# Nanobody design against an Actinomycetes hydrogenase maturation protease

Target, hydrogenase maturation protease: MADGVLVAGVGNLFLGDDGFGPEVVRQLLLAEDLPPRVRVVDYGIRGMHLAYDLLAGYEALVLVDAYPGDGPPGRLTLLEVGAEHLGTGEFDAHGMNPASMLANLDQLGGTLPVTYIVGCTPAGVEEGIGLSEAVAAAVPHAVDAVRTLVRRLVPAEPAEPRSS

Starting nanobody (numbered sequentially along the chain): DVQLVESGGGLVQPGGSLRLSCAASGRTVSKYNLGWFRQAPGKEREFIGAISPSGGIKYYALSEKGRFTISRDNSKNTLYLQMNSLRPEDTAVYYCAAGRSINLFFERSASYWGQGTLVTVSS

In silico complex, binder last:
Amino acid sequence: MADGVLVAGVGNLFLGDDGFGPEVVRQLLLAEDLPPRVRVVDYGIRGMHLAYDLLAGYEALVLVDAYPGDGPPGRLTLLEVGAEHLGTGEFDAHGMNPASMLANLDQLGGTLPVTYIVGCTPAGVEEGIGLSEAVAAAVPHAVDAVRTLVRRLVPAEPAEPRSS
Amino acid sequence: DVQLVESGGGLVQPGGSLRLSCAASGRTVSKYNLGWFRQAPGKEREFIGAISPSGGIKYYALSEKGRFTISRDNSKNTLYLQMNSLRPEDTAVYYCAAGRSINLFFERSASYWGQGTLVTVSS
Repeated sequence: MADGVLVAGVGNLFLGDDGFGPEVVRQLLLAEDLPPRVRVVDYGIRGMHLAYDLLAGYEALVLVDAYPGDGPPGRLTLLEVGAEHLGTGEFDAHGMNPASMLANLDQLGGTLPVTYIVGCTPAGVEEGIGLSEAVAAAVPHAVDAVRTLVRRLVPAEPAEPRSS
Repeated sequence: DVQLVESGGGLVQPGGSLRLSCAASGRTVSKYNLGWFRQAPGKEREFIGAISPSGGIKYYALSEKGRFTISRDNSKNTLYLQMNSLRPEDTAVYYCAAGRSINLFFERSASYWGQGTLVTVSS
């Protein structure tokens, strides 16, 4: 697992639309249709566990998260950050939750790989389990976007003639 | 002050590709996020994507599903939009914009706009 792609769902399942990341990851795990070099994990609010797992040296991080933005609730976006630009003024100037969750990775002696964030604009993050109608409707599209992205990031593995 | 001029629009067949350019000028243009929007007839303006001053951070609306790529060349102060696999629904006026806020709030923070370039996708 030192090479490949980590798909990380983040967010608090008990705060309405902040459960978007966990729900997308839950559906990806149920489908079990991703390439073998793709690891899918629901980190919830456990940023240090994510940082620790990133020490394995993945080729890319795909983060699935709900965060505020200009678009209407349920709007999906893709943020693409080159590895050498993470933690710079350009990234940190926005105050993104993913950057703050990963702030300790450098202290652990790791570096972030190229990072993709599949994001959804929340309608609300009030206490309670369950996604709003707009965000729930976005989940299948986010699942498809993650599938498409990881399949581009991880080429098909060569056939292995040794397993007969 | 930042001035923006789009070019490269035109008529293209479905399935084709087109590269739009946006010439940016002004003393501080290298410090701005640059982005693309489009507006089809009778529709509201739609965000396509934006790119940070260094070019290292790119932000896309996922409605295009990876058919469009944003880049910038700071030596020429030029923003690009590469559009592949074009469809009739991509017909719109495409606008270049500049703003100071990065990615999540770029749409509301865009302060400078070009005049637009028309892209028509038709047989």

All structures and binding effects described here were predicted by computation, and none was measured in an experiment.

## The CDR2 turn and CDR3

Round 1 tested G56F+N103F. Binder Gly56, in CDR2, had formed a backbone-to-backbone hydrogen bond with target Gly82, while Asn103, in CDR3, had no consistent target contact. The variant scored far below the starting design, which remained the current lead. It could not be placed reliably on the target. A bulky ring in place of glycine may have disturbed the turn, but the two replacements were not tested separately.

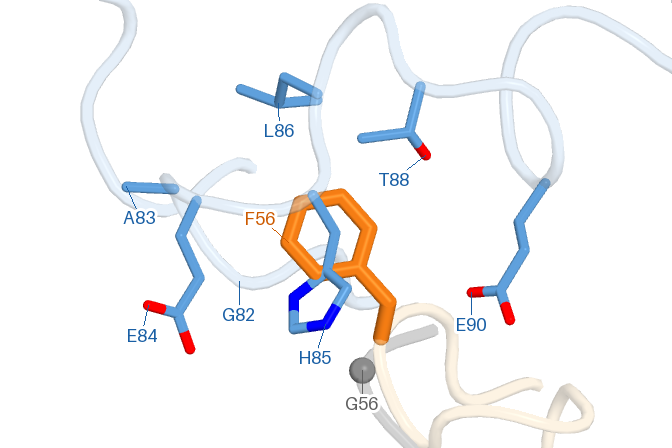
G56F laid onto the earlier pose near target Gly82, Glu84 and His85, with the old side chain gray, the new one orange and target residues blue. Only one of the repeated predictions is pictured each time, with dashes for its possible hydrogen bonds; only those that persist from model to model count as bonds in the text.

Round 2 combined S54R+G56E+F105N. Binder Ser54 had hydrogen-bonded to target His85 and Glu90, Gly56 had paired with target Gly82, and Phe105 had rested against target Gly69 and Asp70. Computed binding went down sharply, and no dependable binding arrangement emerged. Disruption of the CDR2 hydrogen bonds, loss of aromatic packing in CDR3, or both could have been responsible.

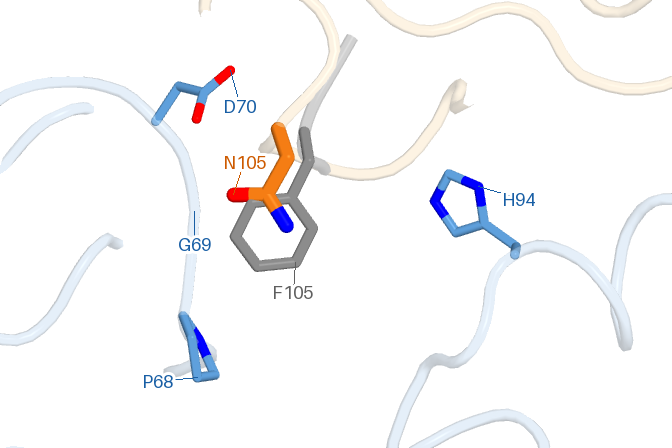
F105N beside target Pro68, Gly69, Asp70 and His94.

In round 3, L104S+A110V changed a binder leucine that had packed against target Tyr67 and Met96, along with an alanine that lacked a steady partner. The result was a predicted loss, and the binder's placement became uncertain. A small polar serine would be expected to cover that hydrophobic patch poorly, although an effect of Val110 on the loop could not be excluded.

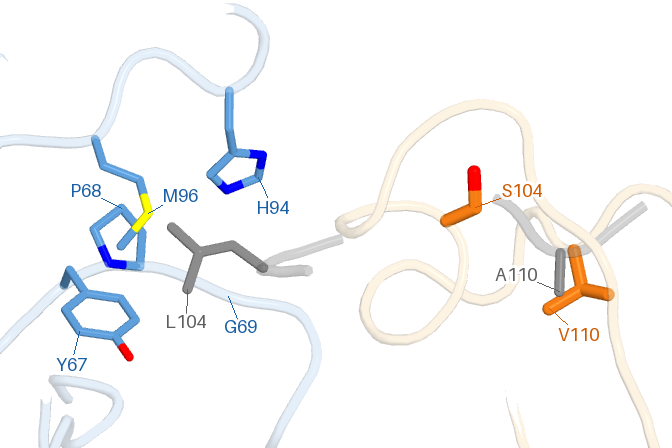
L104S+A110V laid onto the earlier pose, with target Tyr67, His94 and Met96.

Round 4 introduced S52D+G56F+E107S. Binder Ser52 had hydrogen-bonded to target Glu90, and Gly56 to target Gly82. Binder Glu107 had formed a salt bridge with target Arg75 and a backbone hydrogen bond to target Asp70, lying against that residue despite their shared negative charge. The variant scored about level with the current lead and was not kept.

The binder adopted a different pose, in which Asp52 had no stable contact, Phe56 lay against target His85, and Ser107 bonded to target Asp70 through both backbone and side chain. Phenylalanine at position 56 could therefore be accommodated in some settings, and the new contacts may have offset those lost.

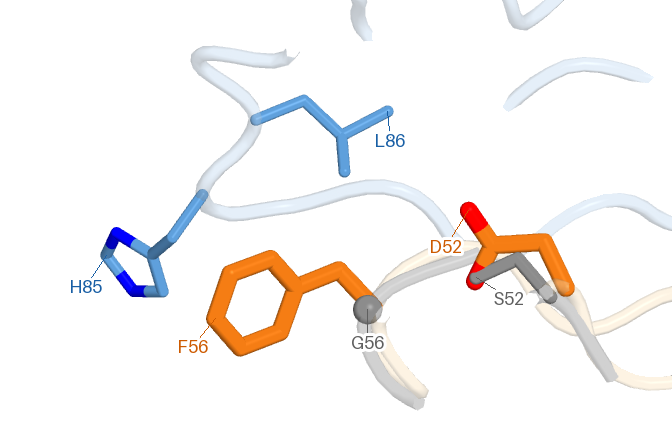
G56F and S52D near target His85 and Leu86, with the old binder laid onto the new pose.

Round 5 replaced three aliphatic binder residues through I57S+I102F+L104P. Ile57 had packed against target Val81, Glu90 and Phe91. Ile102 had touched target Glu90 and His94, with a backbone hydrogen bond to the latter, and Leu104 had covered target Tyr67 and Met96. Computed binding went up, and this variant became the current lead.

Ser57 only grazed the target, while Phe102 settled against target Leu79. Pro104 lay along target Tyr67, Pro68 and Gly69 and made a backbone hydrogen bond with Asp70. Proline may have held CDR3 in a shape suited to this target loop, and phenylalanine offered a nonpolar face to the target leucine, but this round did not separate their contributions.

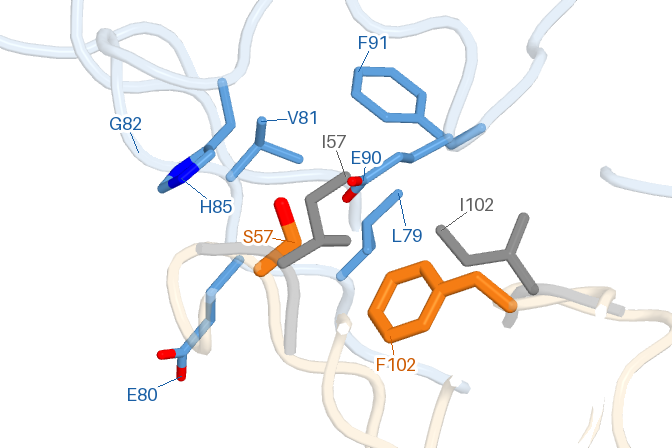
I57S and I102F among target Leu79, Val81, His85, Glu90 and Phe91.

## Contacts around target Asp70 and Val81

Round 6 tested R108Y alone. Binder Arg108 had held target Asp70 through a salt bridge and a backbone hydrogen bond. A large predicted loss followed, with no reliable placement of the binder. Tyrosine carries no positive charge, so the result suggested that the ion pair with Asp70 helped anchor CDR3.

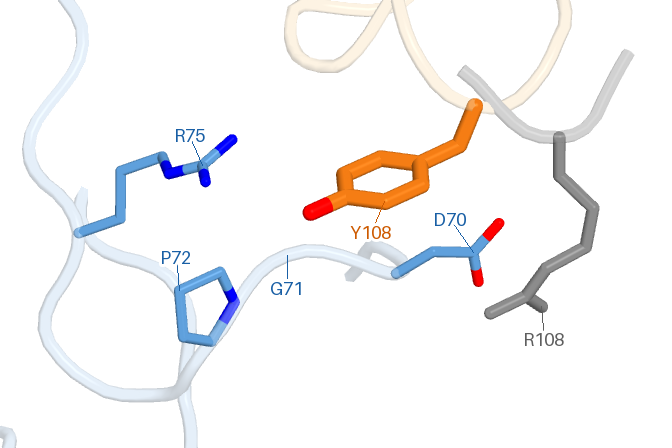
R108Y near target Asp70, Gly71, Pro72 and Arg75.

In round 7, S57I restored the original isoleucine where binder Ser57 had only brushed target Glu80, Val81, Gly82, His85 and Glu90. This variant scored far below the current lead and had no well-defined pose. Serine thus mattered in this background despite its light contacts. Because the starting design had accommodated isoleucine, the branched side chain probably conflicted with the arrangement adopted alongside Phe102 and Pro104.

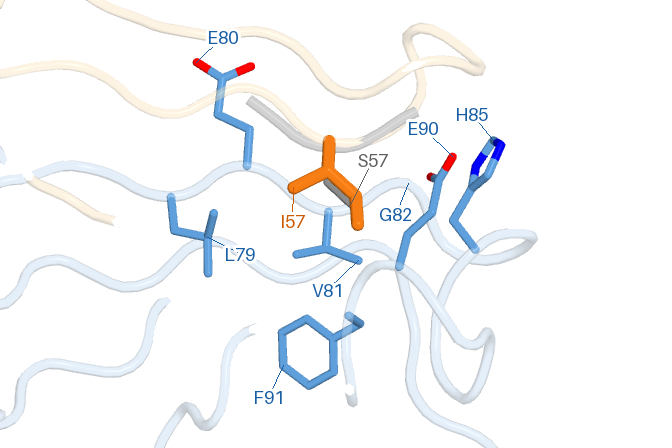
S57I beside target Glu80, Val81, Gly82, His85 and Glu90.

Round 8 paired P53K+S57R. Binder Pro53 had made only glancing contact with target Glu90, and Ser57 had sat lightly against the same region. Computed binding fell steeply, and the model gave no trustworthy complex. Nearby target glutamates were evidently not enough to favor these positive charges. Limited room at position 57 would agree with the isoleucine result, though removing the proline may also have loosened CDR2.

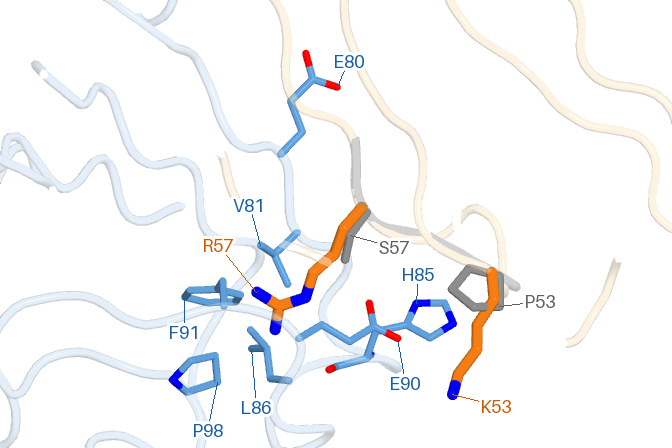
S57R and P53K laid onto the earlier pose, near target Glu80, His85, Glu90 and Phe91.

The replacement in round 9 was F105I, at a binder ring that had lain over target Pro68 and Gly69. The variant scored below the current lead. Ile105 touched target Asp70 instead. A flat aromatic ring probably matched the shallow proline-glycine surface better than a branched aliphatic group did.

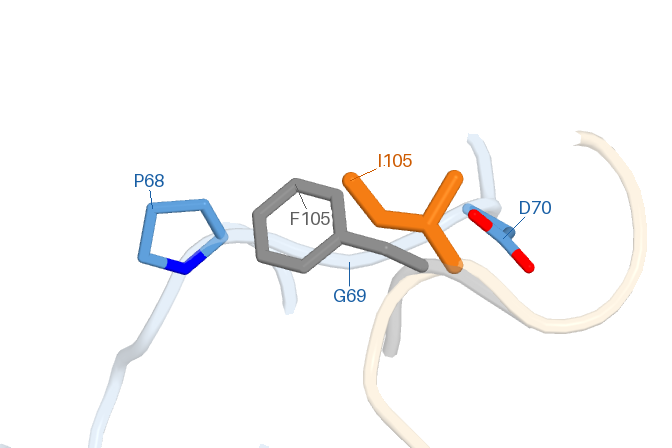
F105I next to target Pro68, Gly69 and Asp70.

## The interface periphery and the target strand

Round 10 examined N33A+S111A, in CDR1 and CDR3 respectively, where neither binder residue had maintained contact with the target. The pair gave a predicted gain and was carried forward in the current lead. Neither alanine engaged the target, so the contacts did not explain the result. An indirect effect on loop shape was possible.

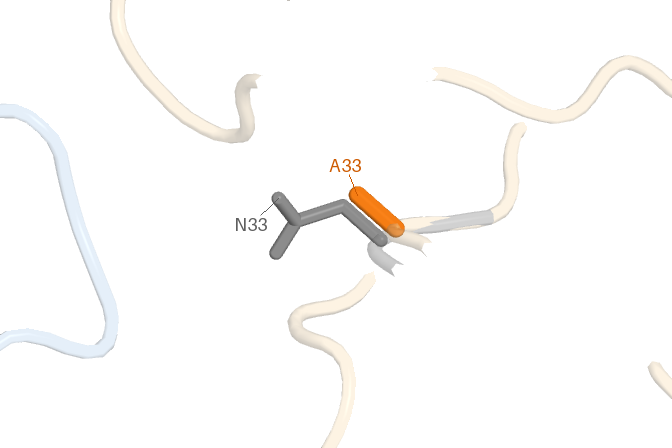
N33A, with no target residue close enough to be drawn.

Round 11 made the replacement K58L. Binder Lys58 had paired through its backbone with the backbone of target Glu80, in a strand. The predicted loss was large, and the binder no longer docked convincingly. Leucine can make the same backbone bond, so that contact alone did not account for the outcome. Lysine's positive charge may have suited the acidic surroundings even without a persistent salt bridge.

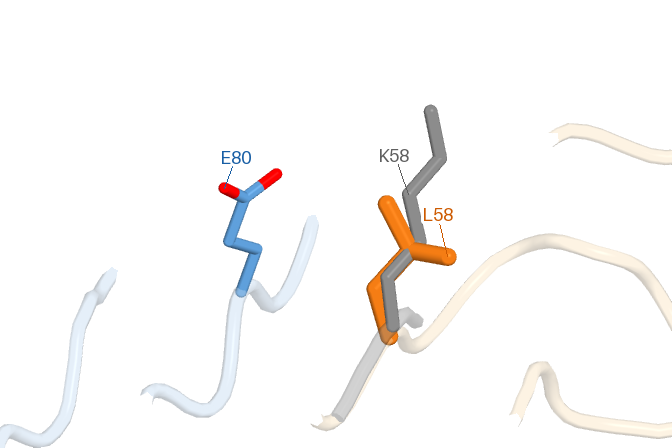
K58L laid onto the earlier pose beside target Glu80.

In round 12, N103G removed a binder side chain that by then packed against target Leu79, at a residue whose backbone bonded to that of target Asp92. The variant scored above the current lead and replaced it.

Gly103 had no lasting contact of its own. Elsewhere, binder Ser57 gained hydrogen bonds to target His85 and the Gly82 backbone, and Pro104 regained its backbone bond with target Asp70 while losing contact with Gly69. Glycine's flexibility may have let CDR3 relax so that both binding loops seated better.

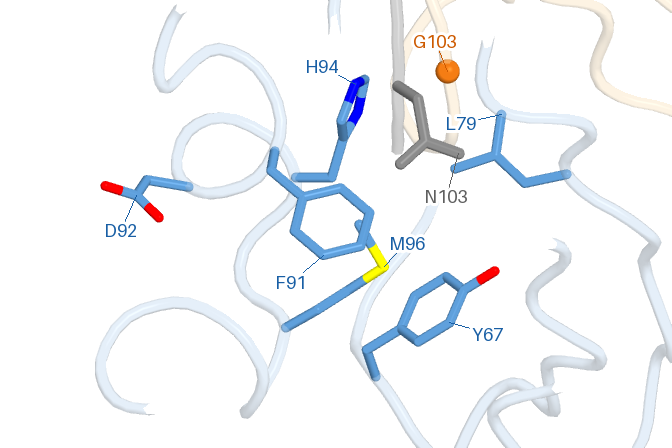
N103G among target Tyr67, Leu79, Phe91 and Asp92.

## The loops on either side of the strand

Round 13 tested S54Y+G56A+R108P. Binder Ser54 had hydrogen-bonded to target Glu84, the Gly56 backbone to target Gly82 and Glu84, and Arg108 had gripped target Asp70. Computed binding went far down, leaving no credible pose. Proline lacks both arginine's charge and a backbone NH, making it a plausible cause, but the two enlarged CDR2 residues could also have contributed.

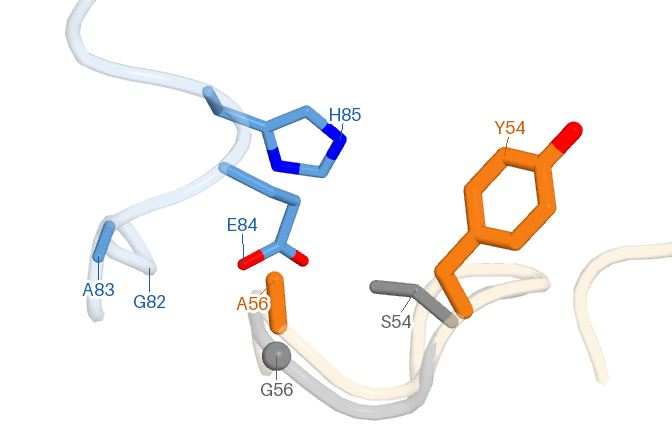
S54Y and G56A laid onto the earlier pose, beside target Gly82, Ala83, Glu84 and His85.

Round 14 introduced G103Q at the binder glycine, which had no regular partner on the target. The outcome was a predicted loss. Gln103 hydrogen-bonded to target Tyr67 and packed against Leu79 and Phe91. Meanwhile, target Asp70 lost its backbone bond with binder Pro104 and gained one from the backbone of binder Phe106. As with asparagine, direct contacts at position 103 seemed to come at the expense of a more favorable loop shape.

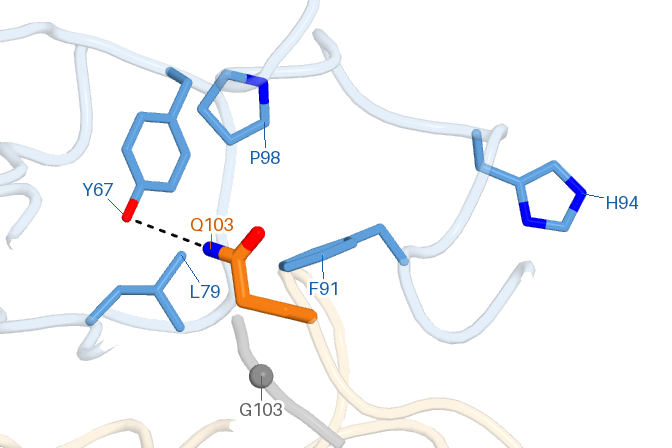
G103Q near target Tyr67, Leu79 and Phe91.

Round 15 applied E107R+R108H to the binder residues that had formed salt bridges with target Arg75 and Asp70, respectively. The variant scored far below the current lead. Both positions kept their backbone bonds to Asp70, and His108 also packed against it and hydrogen-bonded to it, but both salt bridges were gone. New contacts from binder Tyr59, Pro104 and Phe106 to target Thr77, Met96 and Asp70, respectively, did not compensate. The matched charges were probably worth more than these additions.

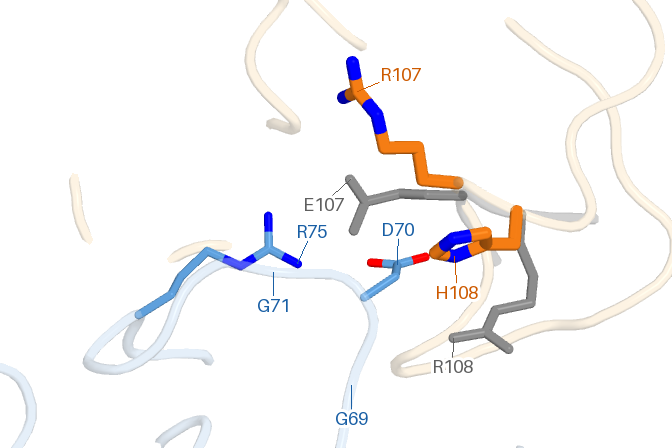
E107R+R108H beside target Asp70 and Arg75.

## CDR2 near target Glu84 and adjoining contacts

In round 16, S54L removed the binder hydroxyl that had hydrogen-bonded to target Glu84. Computed binding was essentially unchanged, and serine was retained. Leu54 leaned against Glu84 instead, suggesting that the hydrogen bond was dispensable or that packing could stand in for it.

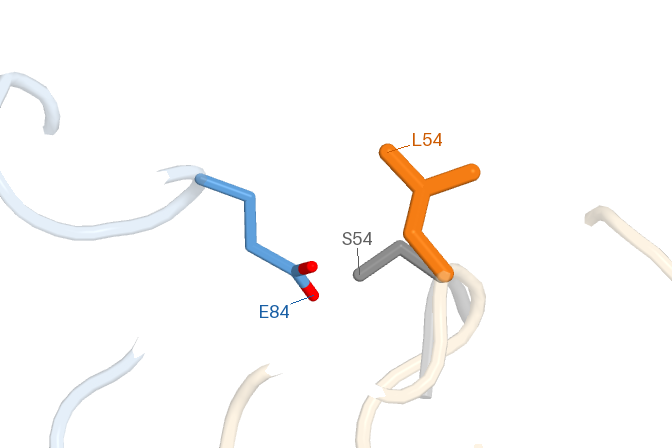
S54L next to target Glu84.

Round 17 tested S52Y, where binder Ser52 had been only marginally in contact with target Glu84 and His85. There was no clear predicted gain or loss, so the current lead stood. Tyr52 packed against target Glu84, and binder Tyr60 gained contact with target Glu80. The site apparently had room for a ring, but packing against these charged side chains offered little.

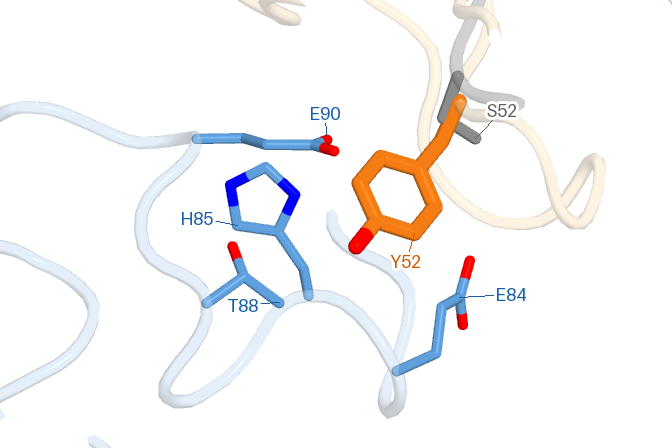
S52Y near target Glu84, His85, Thr88 and Glu90.

Round 18 combined S57G+Y59L+E107R. Binder Ser57 had hydrogen-bonded to target Gly82 and His85, Tyr59 had covered target Thr77 and Leu79, and Glu107 had paired with target Arg75 while touching Asp70. Computed binding dropped by a wide margin.

The pose shifted, leaving Gly57 just within reach of target Glu84 and Leu59 against target Leu79 and Val81. Binder Ser52 and Pro53 met target Glu90, while Ser54 lost its bond to Glu84. Arg107 formed a salt bridge with target Asp70, and Arg108 lost its own. Competition between the arginines and the missing Ser57 hydroxyl were both plausible causes, although neither was isolated.

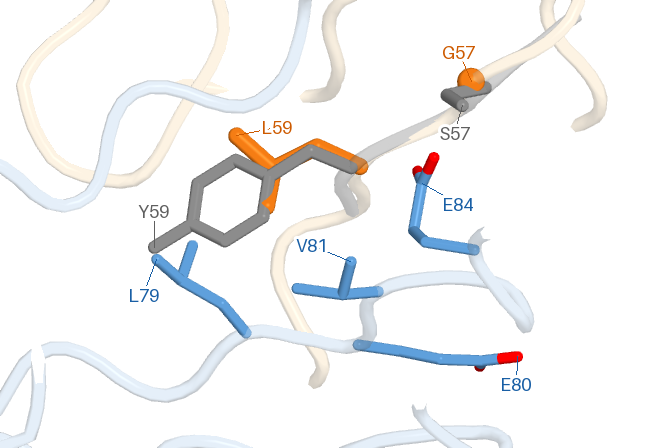
Y59L and S57G near target Leu79, Glu80, Val81 and Glu84, with the old binder laid onto the new pose.

## The whole interface

The best design was the lead from round 12, carrying N33A+I57S+I102F+N103G+L104P+S111A. It scored far above the starting nanobody, and its interface was predicted with confidence.

Final sequence: DVQLVESGGGLVQPGGSLRLSCAASGRTVSKYALGWFRQAPGKEREFIGAISPSGGSKYYALSEKGRFTISRDNSKNTLYLQMNSLRPEDTAVYYCAAGRSFGPFFERSAAYWGQGTLVTVSS

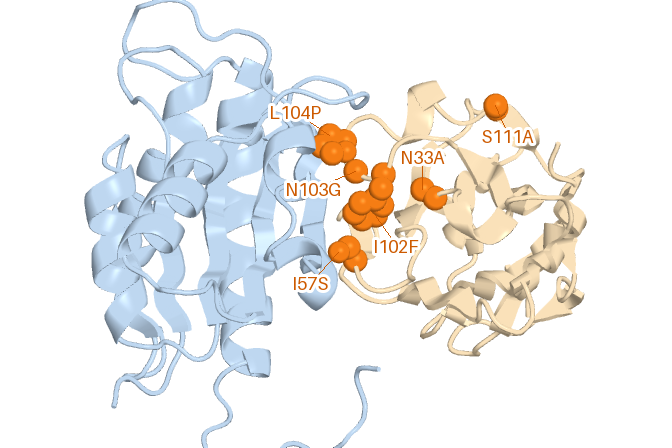
The whole final complex, with the target pale blue, the binder pale orange and side chains that differ from the start as orange spheres.

The predictions favored a binder that paired with the target strand and held the loops on both sides. The backbones of binder Gly56, Lys58, Tyr60 and Leu62 bonded to target Gly82, Glu80, Leu78 and Leu76, respectively, while binder Tyr59, Leu62 and Phe102 supplied aromatic or aliphatic packing along the strand. In CDR2, the models preferred a small polar serine at position 57 and lysine over leucine at 58. Positions 52 and 54 each accepted a larger residue without a predicted benefit.

In CDR3, the favored arrangement was a flexible glycine at 103, proline at 104 against target Tyr67, and an aromatic ring at 105 over target Pro68 and Gly69. An acidic residue at 107 faced target Arg75, and arginine at 108 faced target Asp70. The alanines at binder positions 33 and 111 were favored as a pair, without a contact-based explanation. The predictions argued against bulk at 57, larger side chains at 103 and disruption of the CDR3 charge pairs, and they gave no reason to replace Gly56. Added contacts did not raise computed binding when they came at the cost of these features.